Engineer: The site on this FAS1 domain-containing protein from Mucilaginibacter mixes acidic loops, exposed hydrophobic side chains and an arginine. How does a 72-residue minibinder satisfy all of them at once?

The target sequence is: MKKLLFMLFIVTASGGLCAQKSFAQAPVLLSGINDESDYYKFAALVRSAGIEADLKTAGTYTSLAPHNVLFRNMAPEKLDSLQNDKAKLAMVLKAHIIKGKFTKADIIKKLSLGKGKATLTNLLGQPLKLSLGADKALVVTDIKGNKANFLKFDITDPQGVIHGIDNVLMIGK

The starting binder is: KKIIRWFKRIMLKILDRFYEFMKKIIKKFLKFIRKKFGLSKKTIKKIRRKLYDPLQTIYINMYKFFRNLNSA

Predicted structure:
Amino acid sequence: MKKLLFMLFIVTASGGLCAQKSFAQAPVLLSGINDESDYYKFAALVRSAGIEADLKTAGTYTSLAPHNVLFRNMAPEKLDSLQNDKAKLAMVLKAHIIKGKFTKADIIKKLSLGKGKATLTNLLGQPLKLSLGADKALVVTDIKGNKANFLKFDITDPQGVIHGIDNVLMIGK
Amino acid sequence: KKIIRWFKRIMLKILDRFYEFMKKIIKKFLKFIRKKFGLSKKTIKKIRRKLYDPLQTIYINMYKFFRNLNSA
Repeated sequence: MKKLLFMLFIVTASGGLCAQKSFAQAPVLLSGINDESDYYKFAALVRSAGIEADLKTAGTYTSLAPHNVLFRNMAPEKLDSLQNDKAKLAMVLKAHIIKGKFTKADIIKKLSLGKGKATLTNLLGQPLKLSLGADKALVVTDIKGNKANFLKFDITDPQGVIHGIDNVLMIGK
Repeated sequence: KKIIRWFKRIMLKILDRFYEFMKKIIKKFLKFIRKKFGLSKKTIKKIRRKLYDPLQTIYINMYKFFRNLNSA
């Protein structure tokens, strides 16, 4: 009975086969971010950047997604450079992605063990330095000295977790 | 110093709640006009961006203002 219902579900999904290629339901990258999200521009860039293989190799990952406003306010030259240079786009996006799932609680635990400082490694192999600011709020700093505050923590994603940030890493310096 | 930190936390919570409330109102408004005028998903998406963009800008500017209050 359950196997028959499962096969009927598969057949029904196959009826829409022209629009979909796989029953394995390979997750859309960053499917926790929809087009109504404050972070949809970051997700759209990740999906179009051709970095799926690198994310698949990472298995689970943590994404530091800049808010949509930060891309909208970006200088048109910088935005065009990102959109027209796939290699550069991929590098910038991988700078925002950390191998492994690091929730807010995980980050706070690492900071506690590191006396208010912790380091995570992005997919480029570069250190991301986590620290607490004067107001005890979490700040991330990249190797170029760009600093970002966290706007939102623990956005659910099937491939790990997403945190919203208020700056774009790698580009600002 | 504790009073400023407490004030920042309260203001940021209020900002987040107001921002989420305004987004809900816009979503309901867009659902209403889509049904009433039979607008396409593409058209609704365009209108949504025009309504959300100034709201998002205000949110980020106010967020950064309150976050940096102690350091100013």

Analyst: Helix 1 of the binder meets the target's D135, D38 and E36, while helix 2 runs from the target's D35 past R72, H67, V69 and L151 to N149. Every structure and binding effect here is a computed prediction, not a measurement. Each step is compared with the baseline, the best design so far.

Engineer: Binder K45, on helix 2, only grazes the target's D35. Is predicted binding up, down or flat after K45Q?

Analyst: Flat. The glutamine finds no steady partner, and the lysine probably offers little to lose in this design. The baseline stays.

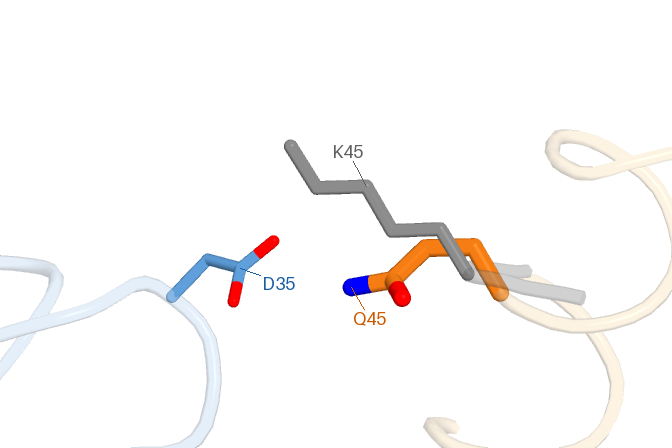
K45Q beside target D35, with the old side chain gray, the new one orange and target residues blue. Throughout, dashed lines are the polar contacts of just the one model drawn; a bond that most other predictions lack is treated as absent in the text.

Engineer: Binder K64, on helix 2, lies against the target's D166 and hydrogen-bonds to its backbone. Is modelled binding preserved, improved or reduced following K64E?

Analyst: Preserved. The hydrogen bond goes and the glutamate sits near the like charge of D166, so the contacts don't explain the tolerance. K64 stays.

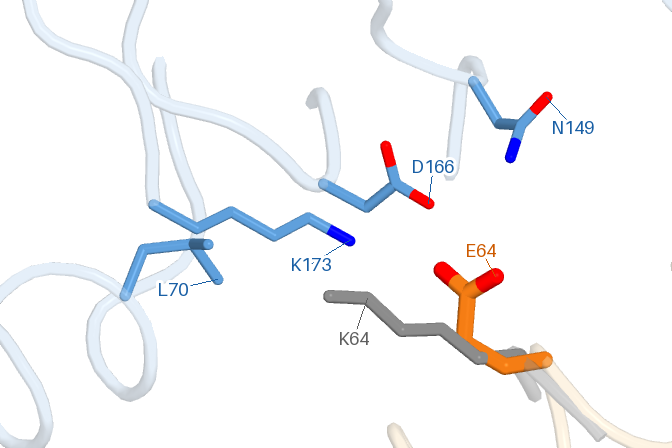
K64E with target L70, N149, D166 and K173.

Engineer: Binder Y52, also on helix 2, brushes the target's E36. Is binding predicted to be worse or better with Y52N?

Analyst: Better, and Y52N enters the baseline. The asparagine has no lasting target contact. Elsewhere, binder Y19 gains a hydrogen bond to target H67, and binder Q56 packs against target V69. Removing the bulky ring may let the helices settle, but the effect looks indirect.

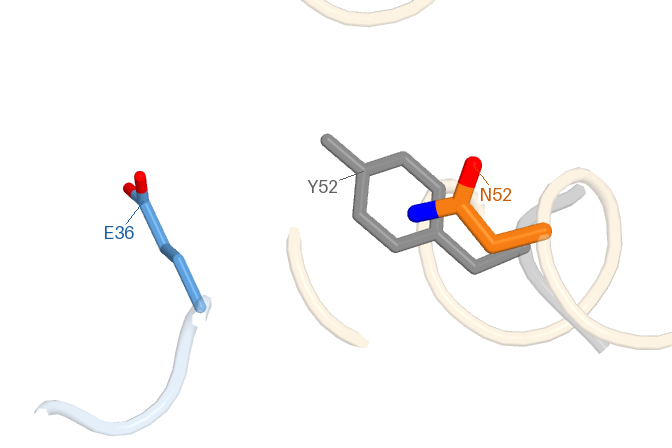
Y52N near target E36.

Engineer: On helix 1, binder R5 rests on the target's D135. Is the R5H variant a tighter or a looser binder in the model?

Analyst: Neither; predicted affinity about matches the baseline. Histidine still rests on D135 and adds a hydrogen bond to the backbone of target A134, apparently an even trade. R5 stays.

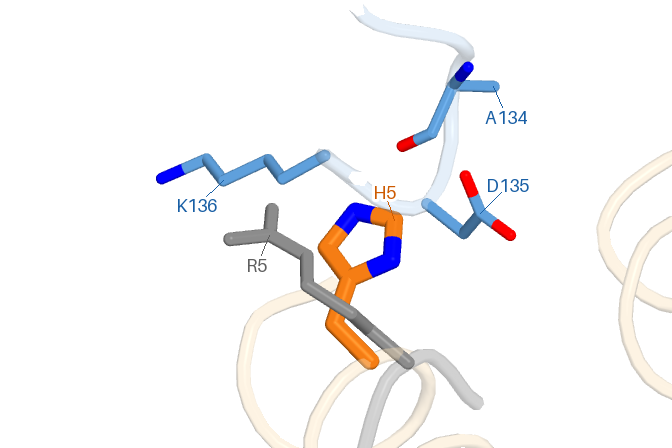
R5H with target A134, D135 and K136.

Engineer: Binder Q56, on helix 2, packs against the target's H67 and V69 and hydrogen-bonds to its R72. Does Q56E send computed binding up or down, or leave it flat?

Analyst: Up. Glutamate keeps the H67 contact and forms a salt bridge with R72, while binder Y59 comes to lie on target L151. Pairing opposite charges probably outweighs having the target's acidic D38 nearby. The baseline is now Y52N/Q56E.

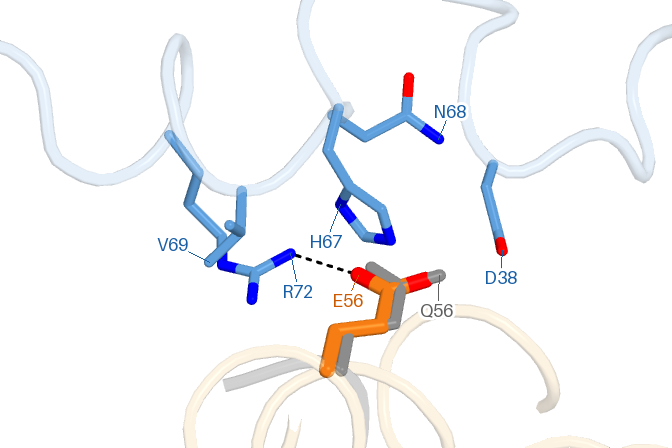
Q56E among target D38, H67, V69 and R72.

Engineer: In this baseline, binder R67 on helix 2 forms a salt bridge with target D135. It also hydrogen-bonds to the target's N149 and the backbone of A137 and L138, and packs against D135, A137 and N149. Does R67Q preserve, improve or reduce predicted binding?

Analyst: It reduces it. Glutamine retains only the packing on N149, and binder R5 loses touch with target K136. A shorter, neutral side chain seems unable to replace arginine's charge and spread of hydrogen-bond donors. R67 stays.

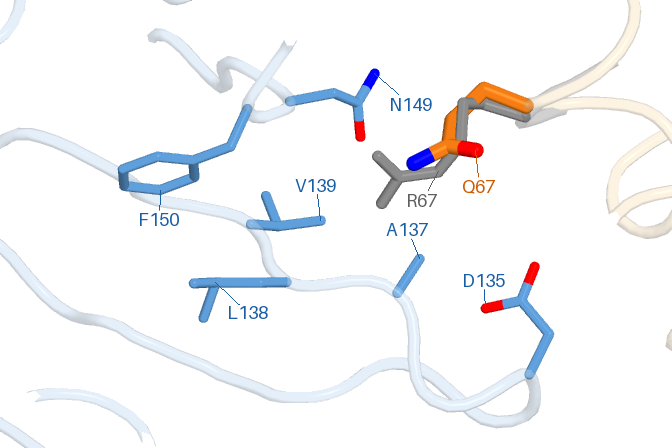
R67Q with target D135, A137, L138 and N149.

Engineer: With that same arginine as the reference, is binding expected to be worse or better with R67M?

Analyst: Worse. Methionine packs against target A137 and N149 but makes no hydrogen bond or salt bridge, and binder R5 again leaves target K136. Together, these variants suggest that packing alone is not enough here. The baseline holds.

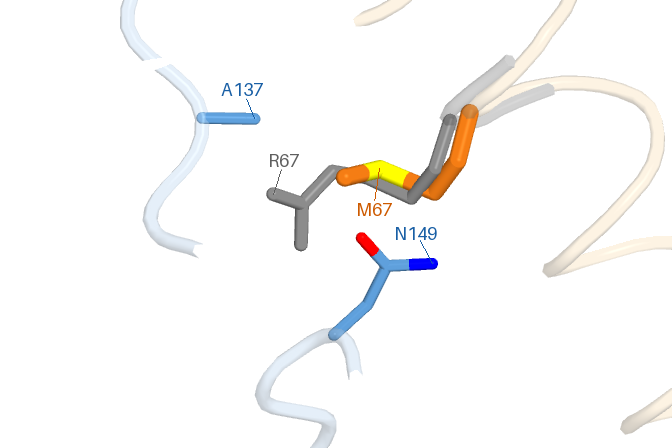
R67M near target A137 and N149, with the old binder laid onto the new pose.

Engineer: Binder E20, on helix 1, sits close to the like charge of target D38. Does the model make E20D tighter or looser?

Analyst: Neither; predicted affinity is about the same. The shorter aspartate has no stable contact with the target, which suggests the original repulsion costs little. E20 stays.

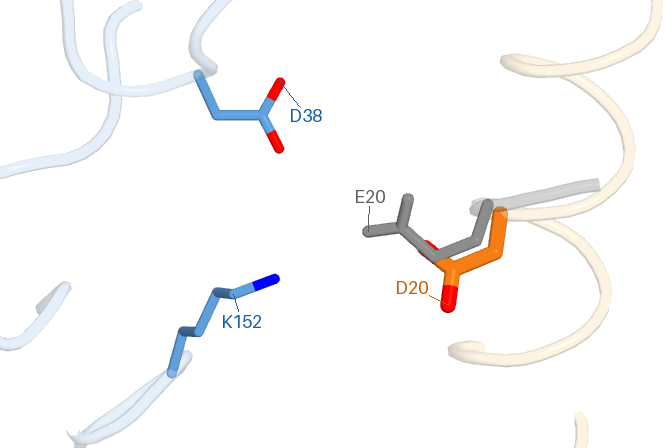
E20D with target D38 and K152.

Engineer: Binder I60, on helix 2, nestles against the target's H67, V69 and L151. Up, down or flat for predicted binding after I60M?

Analyst: Down. Methionine touches H67 and V69 but loses L151, and the binder shifts on the target. Contacts around target D35 rearrange, and binder Y19 loses its hydrogen bond to target H67. Branched isoleucine probably fits this patch more closely than a long, flexible chain, and it stays.

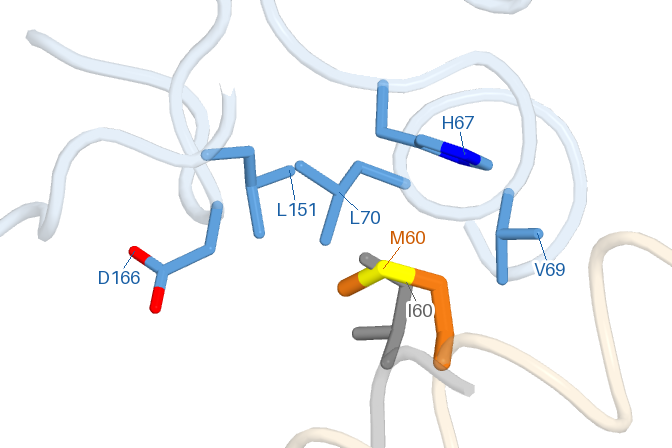
I60M with target H67, V69 and L151.

Engineer: Binder Y63, about a turn further along, lies on the target's L151 and hydrogen-bonds to the backbone of F150. Is computed binding preserved, improved or reduced following Y63V?

Analyst: Reduced. Valine hardly reaches L151 and has no hydroxyl for the backbone. Binder R67 picks up the F150 backbone and a salt bridge to target D166, but binder Y59 leaves L151 and binder K64 loses its bond to the D166 backbone. Tyrosine's reach and polar tip likely steady this region, so Y63 stays.

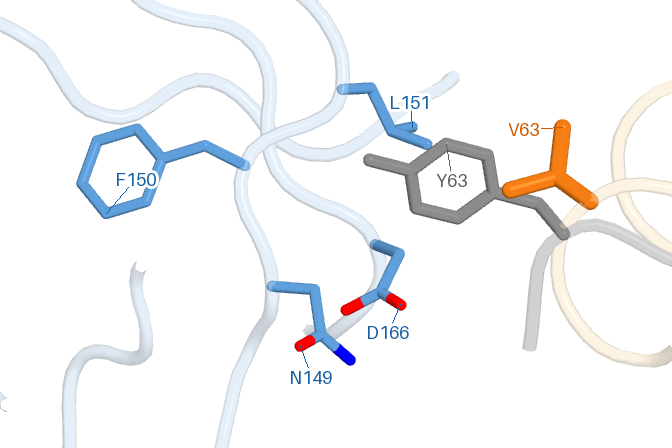
Y63V with target N149, F150, L151 and D166.

Engineer: Binder R5 now lies against both D135 and the like-charged K136 of the target. On this baseline, is predicted binding worse or better with R5H?

Analyst: Neither; it is essentially unchanged. Histidine again touches D135 and bonds to the backbone of target A134, with no K136 contact. Either residue seems to serve, and R5 is kept.

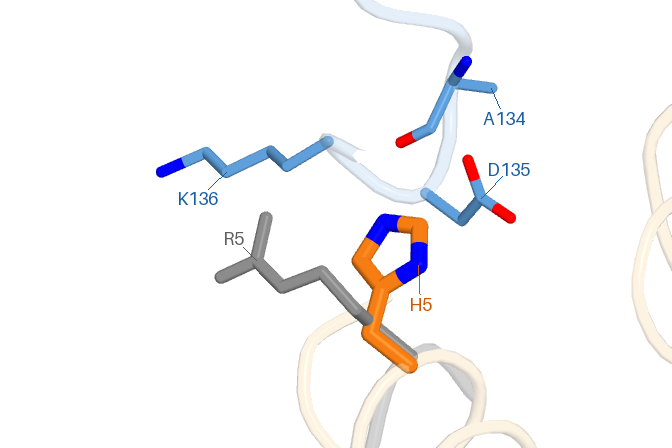
R5H beside target A134, D135 and K136.

Engineer: Binder Y19, on helix 1, packs against target D38 and hydrogen-bonds to both D38 and H67. Is Y19L predicted to bind more tightly or more loosely?

Analyst: More loosely. Leucine makes no steady contact. The salt bridge from binder K27 to target E36 also goes, and binder R49 trades its hydrogen bond to target Y40 for one to the D35 backbone. These polar partners probably need tyrosine's length and hydroxyl. Y19 stays.

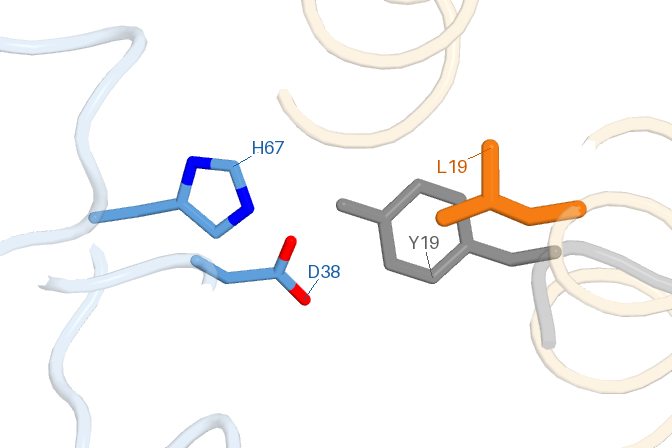
Y19L with target D38 and H67.

Engineer: Binder T57, on helix 2, hydrogen-bonds to the target's R72. Is modelled binding up, down or flat after T57D?

Analyst: Up. Aspartate forms a salt bridge with R72 and a hydrogen bond to target N73. Binder E56 gains packing on target V69, binder Y59 on target H67, and binder R49 bonds to the target's D35 backbone. With binder D53 and E56 already paired to R72, the likely benefit is a fuller acidic cradle around that arginine. The baseline becomes Y52N/Q56E/T57D.

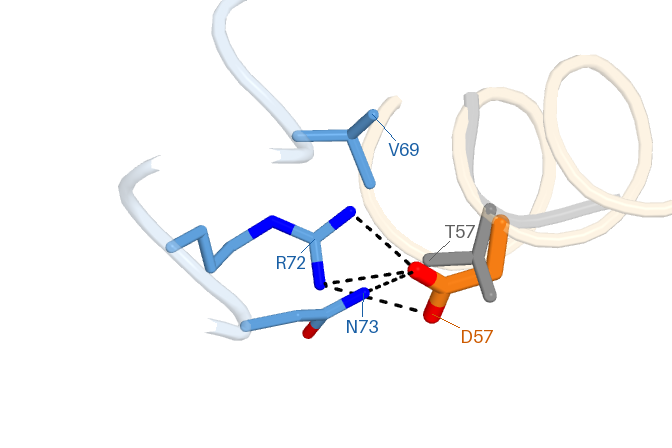
T57D with target V69, R72 and N73.

Engineer: Binder I60 now packs against target V69 and L151. In this setting, does I60M preserve, improve or reduce expected binding?

Analyst: It reduces it. Methionine again touches target H67 and V69 and misses L151. Some contacts form elsewhere, but binder Y19 loses its hydrogen bond to H67, and binder R49 loses those to target D35 and Y40. The same result on both baselines points to side-chain shape, and I60 is retained.

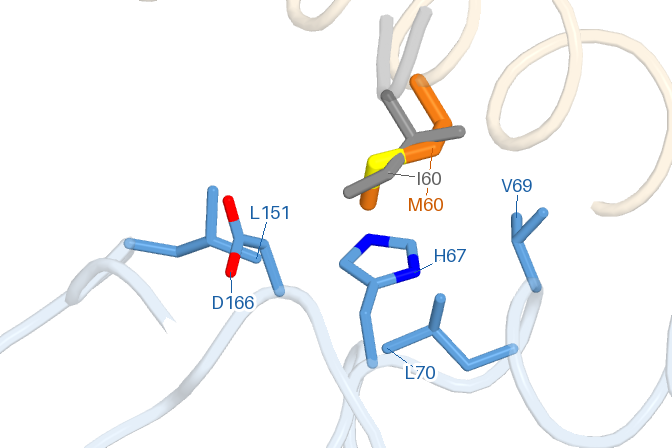
I60M among target H67, V69, L70 and L151.

Engineer: Binder R48, on helix 2, leans on the target's E36. Is the prediction worse or better with R48V?

Analyst: Worse. Valine holds no contact with the target. Losing reach and positive charge beside an acidic loop is a plausible cause, and valine also suits helices less well. R48 stays.

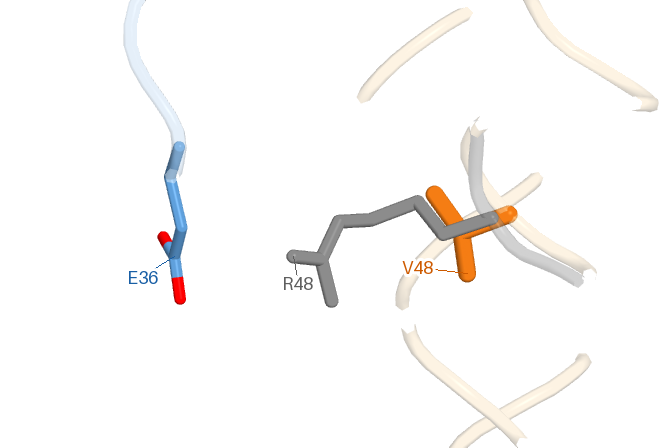
R48V near target E36.

Engineer: Binder K27, on helix 1, forms a salt bridge with that same E36. Is K27L a tighter or a looser binder by prediction?

Analyst: Looser. Leucine only skims E36. Further off, binder R49 loses its bond to the target's D35 backbone, binder Y59 leaves target H67, and binder R67 stops packing on target A137. The salt bridge may help hold the whole binder in register, so K27 stays.

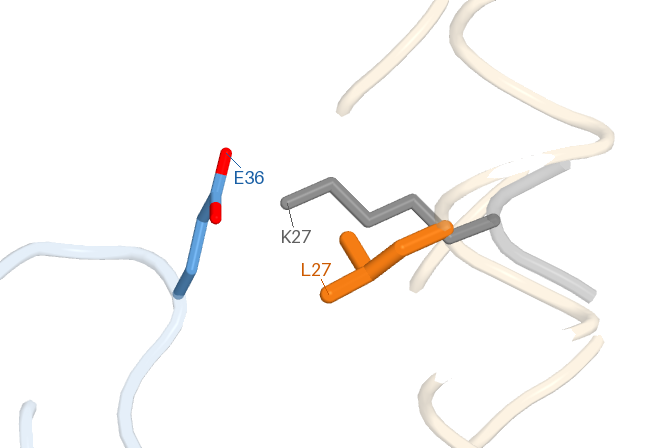
K27L near target E36.

Engineer: Which design comes out best overall?

Analyst: Y52N/Q56E/T57D, which is predicted to bind far better than the start, with a confidently modelled interface.

Its sequence is: KKIIRWFKRIMLKILDRFYEFMKKIIKKFLKFIRKKFGLSKKTIKKIRRKLNDPLEDIYINMYKFFRNLNSA

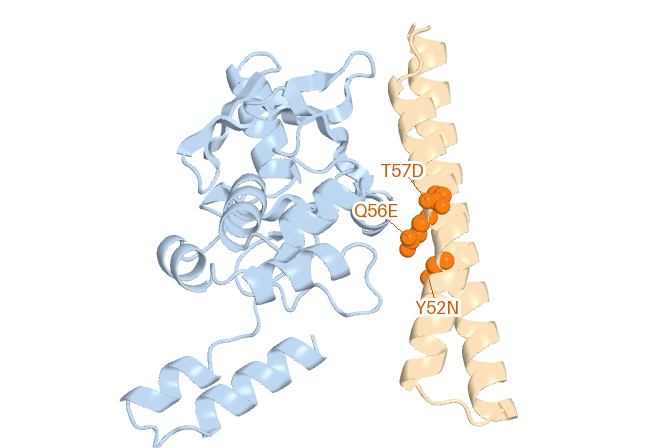
The whole final complex, with the target pale blue, the binder pale orange and the side chains that differ from the start as orange spheres.

Engineer: So what does this target want from a binder?

Analyst: The predictions favor charges matched to each part of the site. Around target R72 they favor acids: binder E56 and D57, alongside the untested D53. Facing target E36 they favor long basic side chains, binder K27 and R48. Near target D135 and the A137 and L138 backbone, they favor arginine at binder position 67.

In between, they favor branched binder I60 against target V69 and L151. They also favor tyrosines that both pack and hydrogen-bond: binder Y19 toward target D38 and H67, and binder Y63 toward target L151 and the F150 backbone. Asparagine is preferred to tyrosine at binder position 52, apparently indirectly, while positions 5, 20, 45 and 64 tolerate the substitutions tried.

The predictions argue against replacing binder K27, R48 or R67 with uncharged residues, shrinking Y19 or Y63 to aliphatic side chains, or assuming that methionine can stand in for I60.